The target is the UDP-N-acetylglucosamine transferase subunit ALG13 from Perkinsus olseni.

Target sequence: MDASSTLQRVFVTVGTTKFDSLVQSVCEPNFLDFLHDKLGTREVVIQYGNSSAGTLKVYEEAKQAAAAMDGMVLHGYSLKPEGINDDIQRADLVVSHAGAGSIMDTLKVSRERGNERKPILCVVCNKALMGNHQQELANAMRPYALVANGPEELETVLSSLKDSLPKLKVYQKPDGMQRLVDVIYNMFP

Starting minibinder sequence: MKKEEKEKLLEKYEEARFKLRKIVLEKYPPTGEEDPDSKVYMYLEMAEALKILNKRVQELLEEN

A model of the two together, with the target as the first chain:
């Protein structure tokens, strides 16, 4: 793969949740080196939600370390009033917690871009919050997205990108949304 | 919008969430053996419906 296989812009999102281990793993010097050297990444945006003060310290240290890498920029934010859609649209790769909202938003943008298949979606399970919902959604996403069972698997999963990407299905918009829309506008005319 | 009207709007919002969830679960029941694609559509269709609902309620709060 040539320019279309380079993942220049990576967006990491935890939504409104607290996913300290994901933010910390992305901020590790070895992982940033991997993104830079193996995937051609030059910009990482982290939407870190309600991360702990200790995690924010790790993030701030990683920002300074990234500035020493040729052409690399790491930046982020807790939450934006305008939401995360602009960051999704600009990304070549979205690394997302297993939240249905961010997953849906990413797949919609990827589908709208047709054959480019970007942003690529990688869903990361949160082992600390592993209940029926997040694990079930993450496992169900495997035909459509890369899935890491935890942040520690990110490098391994992304290293197999070349082999994995051609096997991913395109998410199709389900029929029947009009019934749901009709309920909404009937209740809130 | 007055405080009382806002409280009633939020109560109606929760009723709408319940109705939307019921429709989605009728389409994609959680029981028995399920197609992995069915679970994806269940979760993502519900997320899309909530996004539309939230936008509509936001519009009403801003109009008043």
């Amino acid at each position: 793969m040539d320019a279309s296989s380079t993942l220049q812009r990576v967006f990491v999102t935890v939504g409104t949740t607290k996913f300290d281990s994901l933010v910390q793993s992305v901020c590790e010097p070895n992982f940033l080196d991997f993104l830079h050297d193996k995937l051609g990444t030059r910009e990482v945006v982290i939407q870190y939600g309600n991360s702990s003060a200790g995690t924010l310290k790790v993030y701030e240290e990683a920002k300074q370390a990234a500035a020493a890498m040729d052409g690399m920029v790491l930046h982020g934010y807790s939450l934006k009033p305008e939401g995360i859609n602009d960051d999704i649209q600009r990304a070549d790769l979205v690394v997302s917690h297993a939240g249905a909202g961010s997953i849906m938003d990413t797949l919609k943008v990827s589908r709208e871009r047709g054959n480019e298949r970007k942003p690529i979606l990688c869903v990361v399970c949160n082992k600390a919050l592993m209940g029926n919902h997040q694990q079930e959604l993450a496992n169900a996403m495997r035909p459509y997205a890369l899935v890491a069972n935890g942040p520690e698997e990110l490098e391994t999963v992304l290293s197999s990108l070349k082999d994995s990407l051609p096997k991913l299905k395109v998410y199709q918009k389900p029929d029947g949304m009009q019934r749901l829309v009709d309920v909404i506008y009937n209740m809130f005319p | 919008m007055k405080k009382e009207e806002k409280e009633k709007l939020l109560e109606k919002y929760e009723e709408a969430r319940f109705k939307l969830r019921k429709i989605v679960l009728e389409k994609y029941p959680p029981t028995g053996e399920e197609d992995p694609d069915s679970k994806v559509y269940m979760y993502l269709e519900m997320a899309e419906a909530l996004k539309i609902l939230n936008k509509r309620v936001q519009e009403l709060l801003e109009e008043n």

All structures here are computed, and every effect on binding comes from a calculation rather than an experiment.

## Variant 1

The starting design, the current lead, receives I23V, E45K and I52K. Ile23, in the binder's first helix, touches the target's Arg179 and Leu180. In its second helix, Glu45 lies against Met177 and Leu180, and Ile52 against Ile184. (The binder ends at position 64, so higher numbers always mean target residues.)

The variant is predicted to bind far worse, with no reliable bound structure. Shortening one isoleucine and swapping another for a charged residue may weaken the hydrophobic packing.

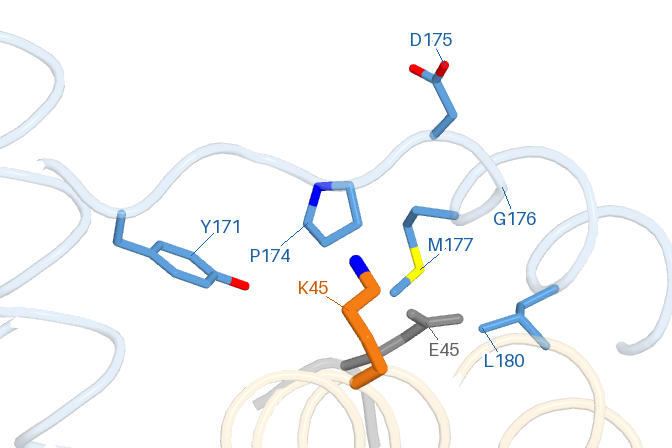
E45K near the target's Pro174, Met177 and Leu180, with the old side chain gray, the new one orange and target residues blue. These views use one predicted model apiece and draw its polar contacts as dashes; some don't hold up in repeat predictions, and the text doesn't count them.

## Variant 2

The replacements are L20I, Y41K and E45L. Leu20 contacts the target's Leu180, Val183 and Ile184. Tyr41 rests on Tyr171 and Pro174 and hydrogen-bonds to the Gln172 backbone, while Glu45 meets Met177 and Leu180.

Predicted affinity falls. Ile20 no longer reaches Val183, Lys41 keeps only Pro174, and Leu45 adds Pro174 to its partners. Earlier branching in isoleucine may fit position 20 poorly, but the effects cannot be separated here.

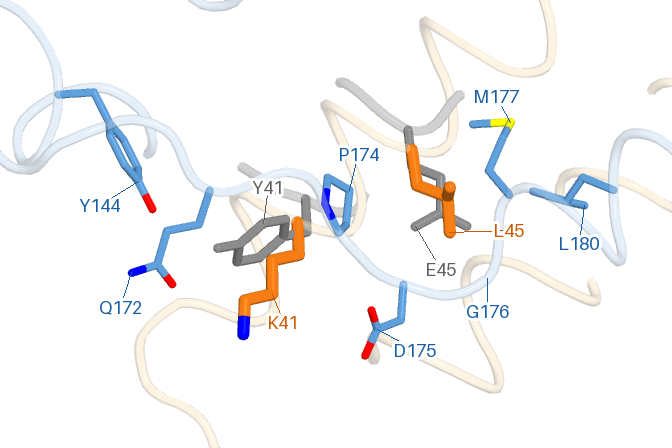
E45L and Y41K beside the target's Gln172, Pro174, Met177 and Leu180.

## Variant 3

E15R and A16L change neighbors in the first helix. Both old residues touch the target's Met187, and Ala16 also touches Phe188.

Predicted affinity is much lower, and the model cannot place the binder with confidence. Leucine may be too large for alanine's space, although the charge reversal at 15 could also matter.

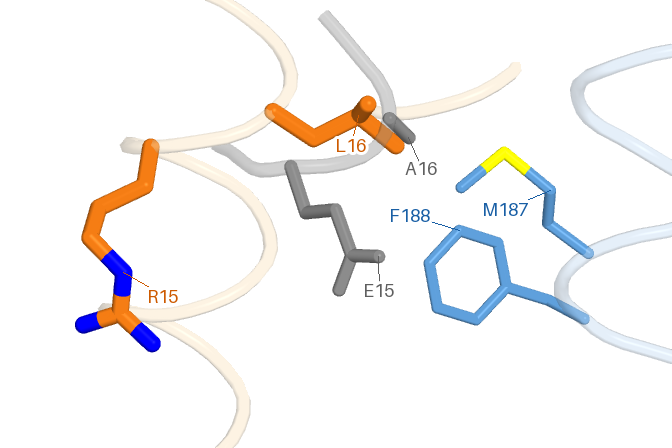
A16L and E15R with the target's Met187 and Phe188.

## Variant 4

Here A16L accompanies I23L and E45H. In the lead, Ala16 faces the target's Met187 and Phe188, Ile23 faces Arg179 and Leu180, and Glu45 faces Met177 and Leu180.

This combination is predicted to bind much worse and yields no dependable complex. A second setback involving Leu16 strengthens the suspicion of crowding without proving it.

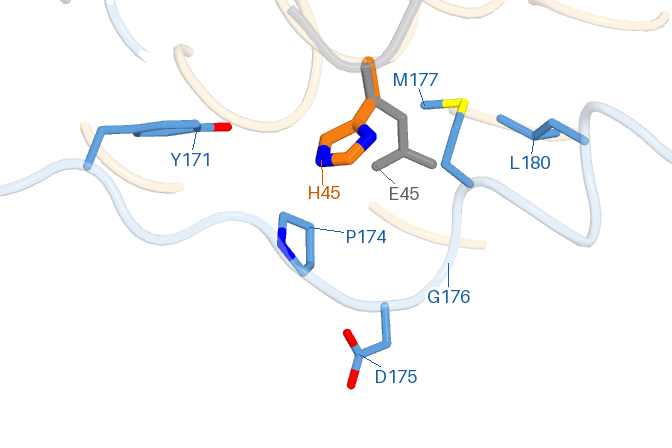
E45H among the target's Pro174, Asp175, Met177 and Leu180.

## Variant 5

This variant combines E15N, D37K and E48D. Glu15 touches the target's Met187. Early in the second helix, Asp37 packs and hydrogen-bonds with Tyr144 and forms a salt bridge to Lys169. Glu48 pairs with Lys108 and Lys173 and touches Met177.

Predicted affinity falls steeply, and the binding position becomes uncertain. Plausibly, Lys37 repels a former partner, while the shorter Asp48 struggles to reach the target's lysines.

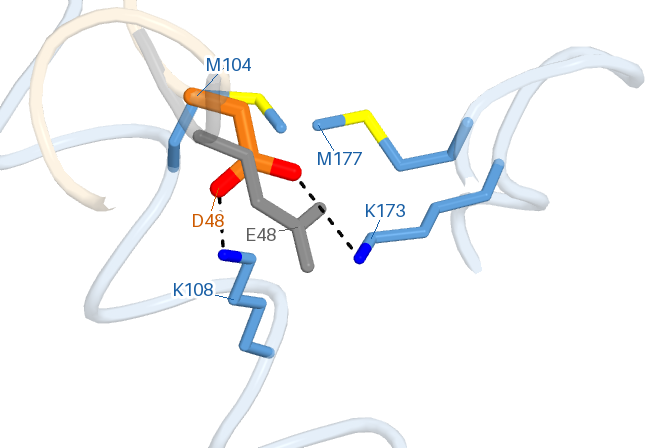
E48D with the target's Met104, Lys108, Lys173 and Met177.

## Variant 6

The replacements are I23K, V24L and P36M. Ile23 contacts the target's Arg179 and Leu180, Val24 contacts Leu180, and Pro36 only grazes Ala140.

The result is a far lower predicted affinity. Met36 now rests on Ala140, and Lys23 and Leu24 both meet Leu180. However, position 23 loses Arg179, and the binder's Glu26 loses its salt bridge to that arginine. A positive charge may be unwelcome so close to it.

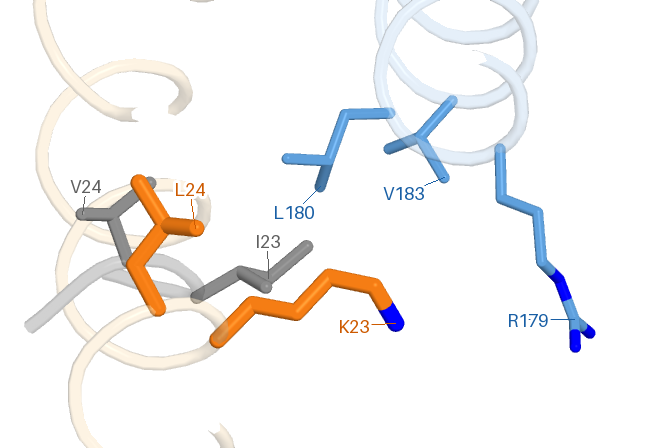
I23K and V24L opposite the target's Arg179, Leu180 and Val183.

## Variant 7

K12T, Y43R and E45D come together. Lys12 lies against the target's Met187 and Phe188, hydrogen-bonding to the Met187 backbone. Tyr43 covers Glu136 and Leu137 and hydrogen-bonds to Glu136. Glu45 touches Met177 and Leu180.

The variant is predicted to bind worse. Thr12 keeps its packing but loses the hydrogen bond. Arg43 forms a salt bridge with Glu136, and Asp45 shifts to Tyr171 and Pro174. The new polar contacts probably do not repay the packing lost at 43 and 45.

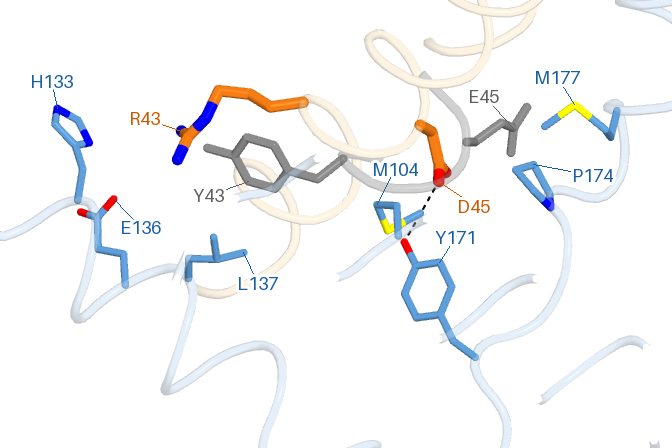
E45D and Y43R with the target's Glu136, Leu137, Tyr171 and Pro174.

## Variant 8

K39Y and Y41W introduce larger rings into the second helix. Lys39 packs against the target's Glu136 and forms a salt bridge with it. Tyr41 contacts Tyr171, Pro174 and the Gln172 backbone.

Predicted affinity drops sharply. Tyr39 finds no lasting partner, while Trp41 reaches Leu107, Tyr144, Tyr171 and Lys173. The binder's Val40 loses Met141, Tyr144 and Tyr171, suggesting that the tryptophan gains its contacts at its neighbor's expense.

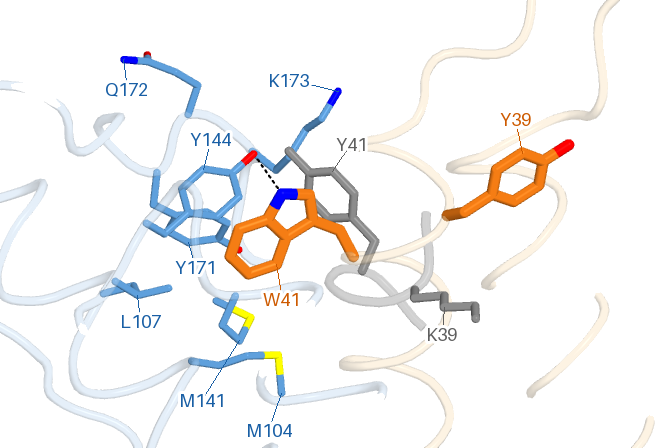
Y41W and K39Y with the target's Leu107, Tyr144, Tyr171 and Lys173.

## Variant 9

Y43M is paired with L60I. Tyr43 sits on the target's Glu136 and Leu137, with a hydrogen bond to Glu136. Leu60, near the binder's end, touches Phe188.

The pair is predicted to bind far worse. Both new residues preserve the packing, but methionine has no hydroxyl to offer Glu136, and the binder's Val40 loses Met141 and Tyr171. The tyrosine may help seat this part of the helix.

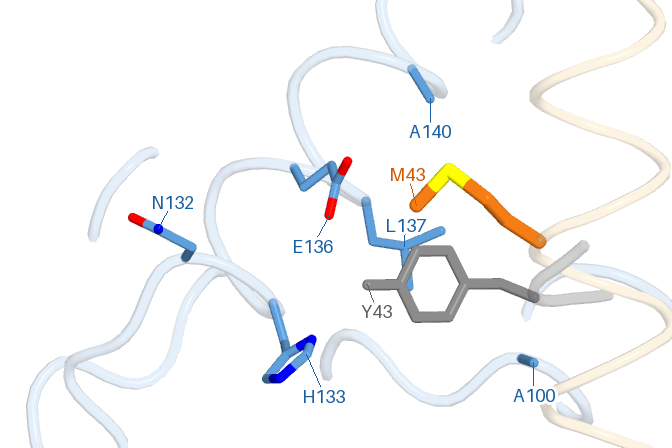
Y43M beside the target's His133, Glu136 and Leu137.

## Variant 10

The replacements are K27Y and V40T. Lys27, late in the first helix, hydrogen-bonds to the backbone of the target's Asp175. Val40 nestles among Ala140, Met141, Tyr144 and Tyr171.

Predicted affinity is far lower, and no trustworthy complex emerges. Threonine resembles valine in shape but would put a hydroxyl in a largely nonpolar pocket. Losing the lysine's hydrogen bond may add to the cost.

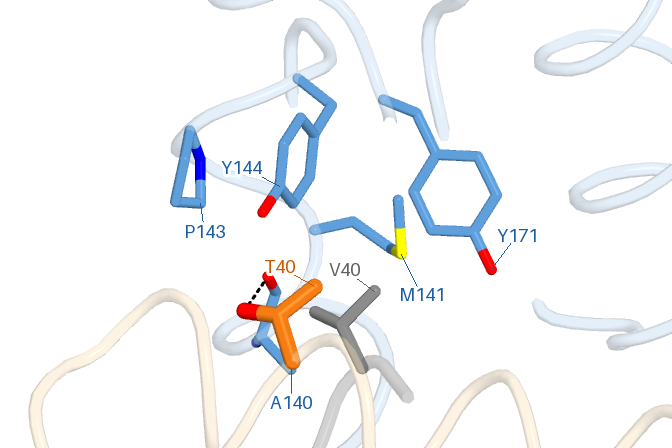
V40T among the target's Ala140, Met141, Tyr144 and Tyr171.

## Variant 11

Y13E and V24E add negative charge to the first helix. Tyr13 just brushes the target's Phe188, and Val24 lies against Leu180.

The variant is predicted to bind much worse. Each glutamate keeps its predecessor's contact, but the binder's Val40 loses Met141 and Tyr171, and Tyr43 loses its hydrogen bond. A charge against Leu180 is probably unfavorable, though the local contacts do not explain these distant losses.

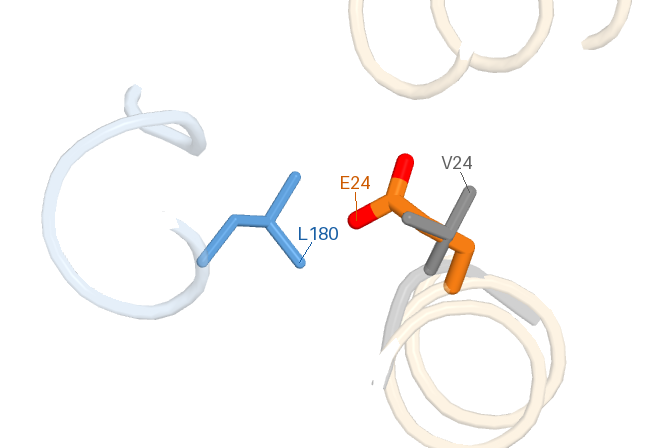
V24E beside the target's Leu180, with the old binder laid onto the new pose.

## Variant 12

E15W enlarges a residue that touches the target's Met187. L53V shortens one in the second helix that touches Ile184 and Phe188.

A large fall in predicted affinity follows, without a credible bound arrangement. Valine may leave a hydrophobic gap, and it favors helices less than leucine does. The tryptophan's share is unknown.

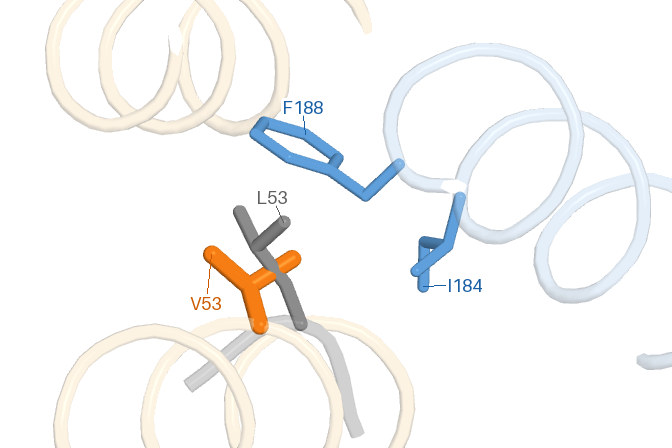
L53V near the target's Ile184 and Phe188, with the variant laid onto the earlier design's pose.

## Variant 13

This variant carries I23V, Y43Q and L44E. Ile23 meets the target's Arg179 and Leu180, and Tyr43 meets Glu136 and Leu137. Leu44 sits among Ala100, Ile103, Met104 and Tyr171.

Predicted affinity is much lower, and the binder's placement is unreliable. All the replacements remove nonpolar surface, which may matter collectively, but none can be singled out.

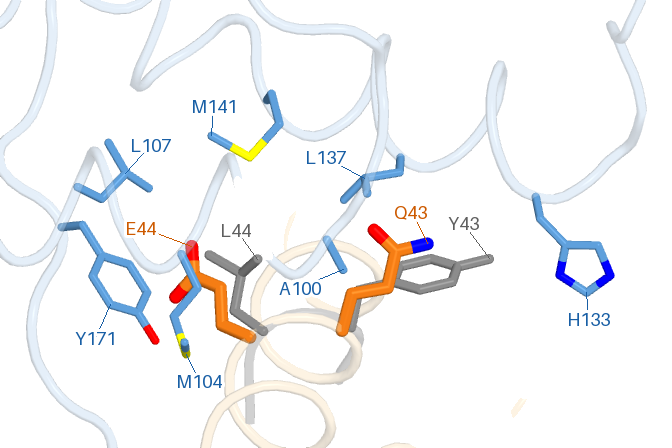
L44E and Y43Q near the target's Met104, Leu137 and Tyr171, with the variant laid onto the earlier design's pose.

## Variant 14

The replacements are D37E and K51M. Asp37 engages the target's Tyr144 and Lys169, and Lys51, in the second helix, forms a salt bridge with Asp105.

The design is predicted to bind worse. Glu37 keeps only the hydrogen bond to Tyr144, and Met51 trades the salt bridge for packing on Met104. The binder's Glu48 also loses Lys108. The lost charge pairs together offer a likely explanation.

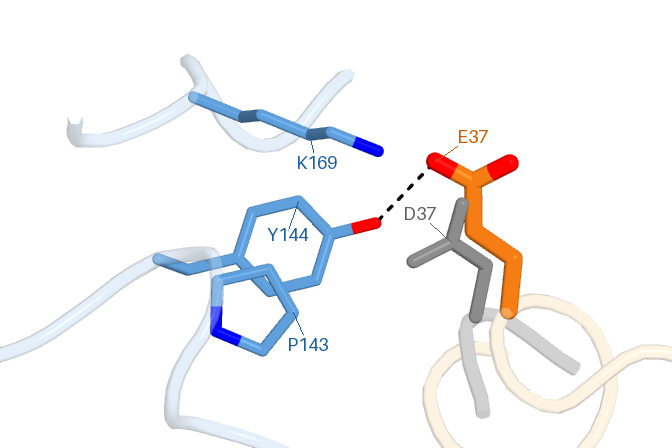
D37E with the target's Pro143, Tyr144 and Lys169.

## Variant 15

K39I is combined with Y41K. Lys39 packs and pairs with the target's Glu136, while Tyr41 contacts Tyr171, Pro174 and the Gln172 backbone.

Predicted affinity rises, and this variant becomes the current lead. Ile39 lies against Glu136 and Ala140, the binder's Pro36 settles onto Ala140, and Lys41 only skims Tyr171. Closer nonpolar packing around Ala140 may outweigh the salt bridges lost at binder positions 37, 39 and 48, although neither replacement is tested alone.

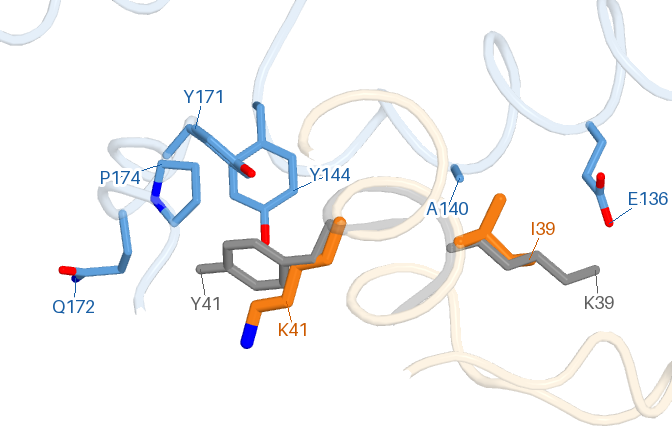
Y41K and K39I with the target's Glu136, Ala140, Tyr171 and Pro174.

## Variant 16

The new lead receives E45L, K51R and L60I. Glu45 now touches the target's Pro174 and Met177 and sits near the like-charged Asp175. Lys51 pairs with Asp105 but lies close to Lys108. Leu60 touches Phe188.

The variant is predicted to bind better and takes over as the current lead. Leu45 packs against Pro174, Met177 and Leu180, while Arg51 keeps Asp105 and Ile60 keeps Phe188. The binder's Tyr28 gains Pro174 and replaces Lys27 in hydrogen-bonding to the Asp175 backbone. Better packing and less repulsion probably both help.

Y41K and E45L also appear in variant 2, so suspicion there shifts toward L20I, though the backgrounds differ.

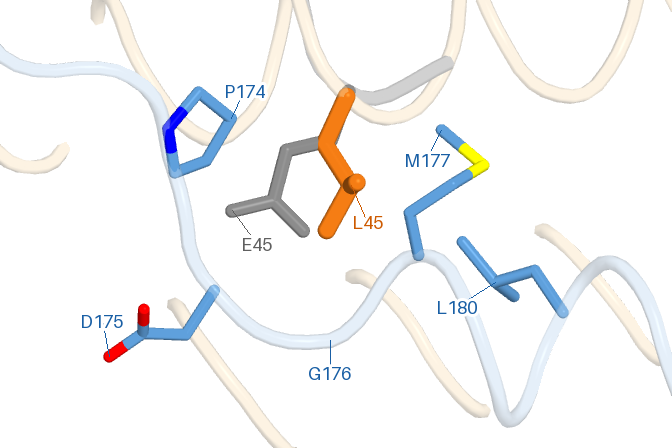
E45L among the target's Pro174, Asp175, Met177 and Leu180.

## Variant 17

The replacements are K12T, P36S and L44E. Lys12 contacts the target's Met187 and Phe188, and Pro36 rests on Ala140 and Pro143. Leu44 lies among Ala100, Ile103, Met104 and Tyr171.

Predicted affinity is essentially unchanged, so the lead stays. Thr12 keeps only Phe188, while Ser36 adds a hydrogen bond to the Ala140 backbone. Glu44 gives up Ala100 and Ile103 but gains Pro174, a salt bridge with Arg111 and a hydrogen bond to Tyr171. These gains may offset the lost packing, so L44E need not explain variant 13 by itself.

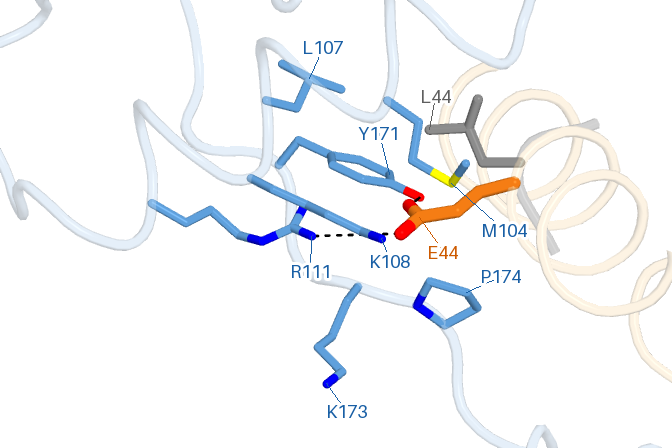
L44E with the target's Met104, Arg111, Tyr171 and Pro174.

## Variant 18

Y43M is paired with Q58L. In the current lead, Tyr43 covers the target's His133, Glu136 and Leu137 and hydrogen-bonds to Glu136. Gln58, late in the second helix, has no stable target partner.

Predicted affinity falls sharply. Met43 loses His133 and the hydrogen bond, and the binder's Pro36 and Ile39 lose Ala140 and Glu136, respectively. Leu58 also stays clear of the target. Together with variant 9, this points to the missing tyrosine as the likely cause.

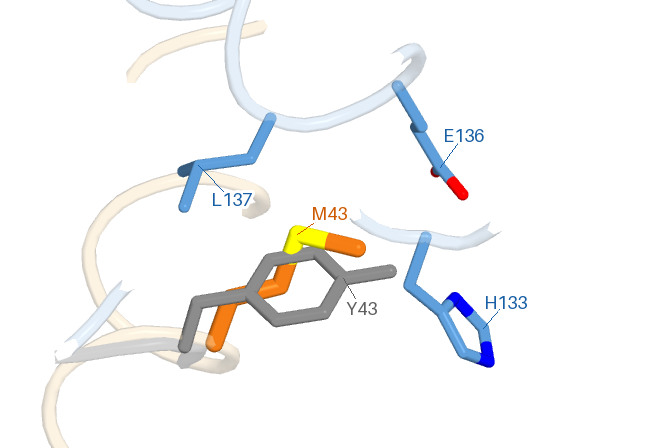
Y43M against the target's His133, Glu136 and Leu137.

## What the predictions favor

Variant 16 is the best design overall, carrying K39I, Y41K, E45L, K51R and L60I. Its interface is modelled with confidence, and it is predicted to bind better than the starting design.

Final sequence: MKKEEKEKLLEKYEEARFKLRKIVLEKYPPTGEEDPDSIVKMYLLMAEALRILNKRVQEILEEN

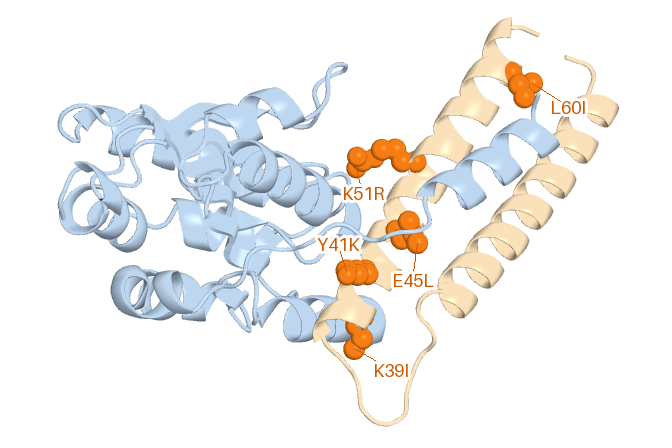
The whole final complex, with the target pale blue, the binder pale orange and side chains that differ from the start as orange spheres.

Because replacements always come in groups, preferences at single positions remain inferences. The predictions favor close nonpolar packing along the target's surface from Met177 to Phe188. On the binder, this means a small Ala16 and aliphatic side chains at 20, 23, 24, 45, 52 and 53. Around the target's Glu136 to Tyr144, they favor the binder's Ile39, Val40 and especially Tyr43, which supplies both a ring and a hydrogen bond.

Charge appears useful where it has a partner: binder Glu26 with target Arg179, Glu48 with Lys108, and Arg51 with Asp105. Position 41 accepts lysine, and 44 can accept glutamate, at least alongside K12T and P36S.

The predictions argue against added bulk at binder position 16, tryptophan at 41, charge at 23, 24 or 52, a polar residue at 40, a shorter side chain at 53, and any tested substitute for Tyr43.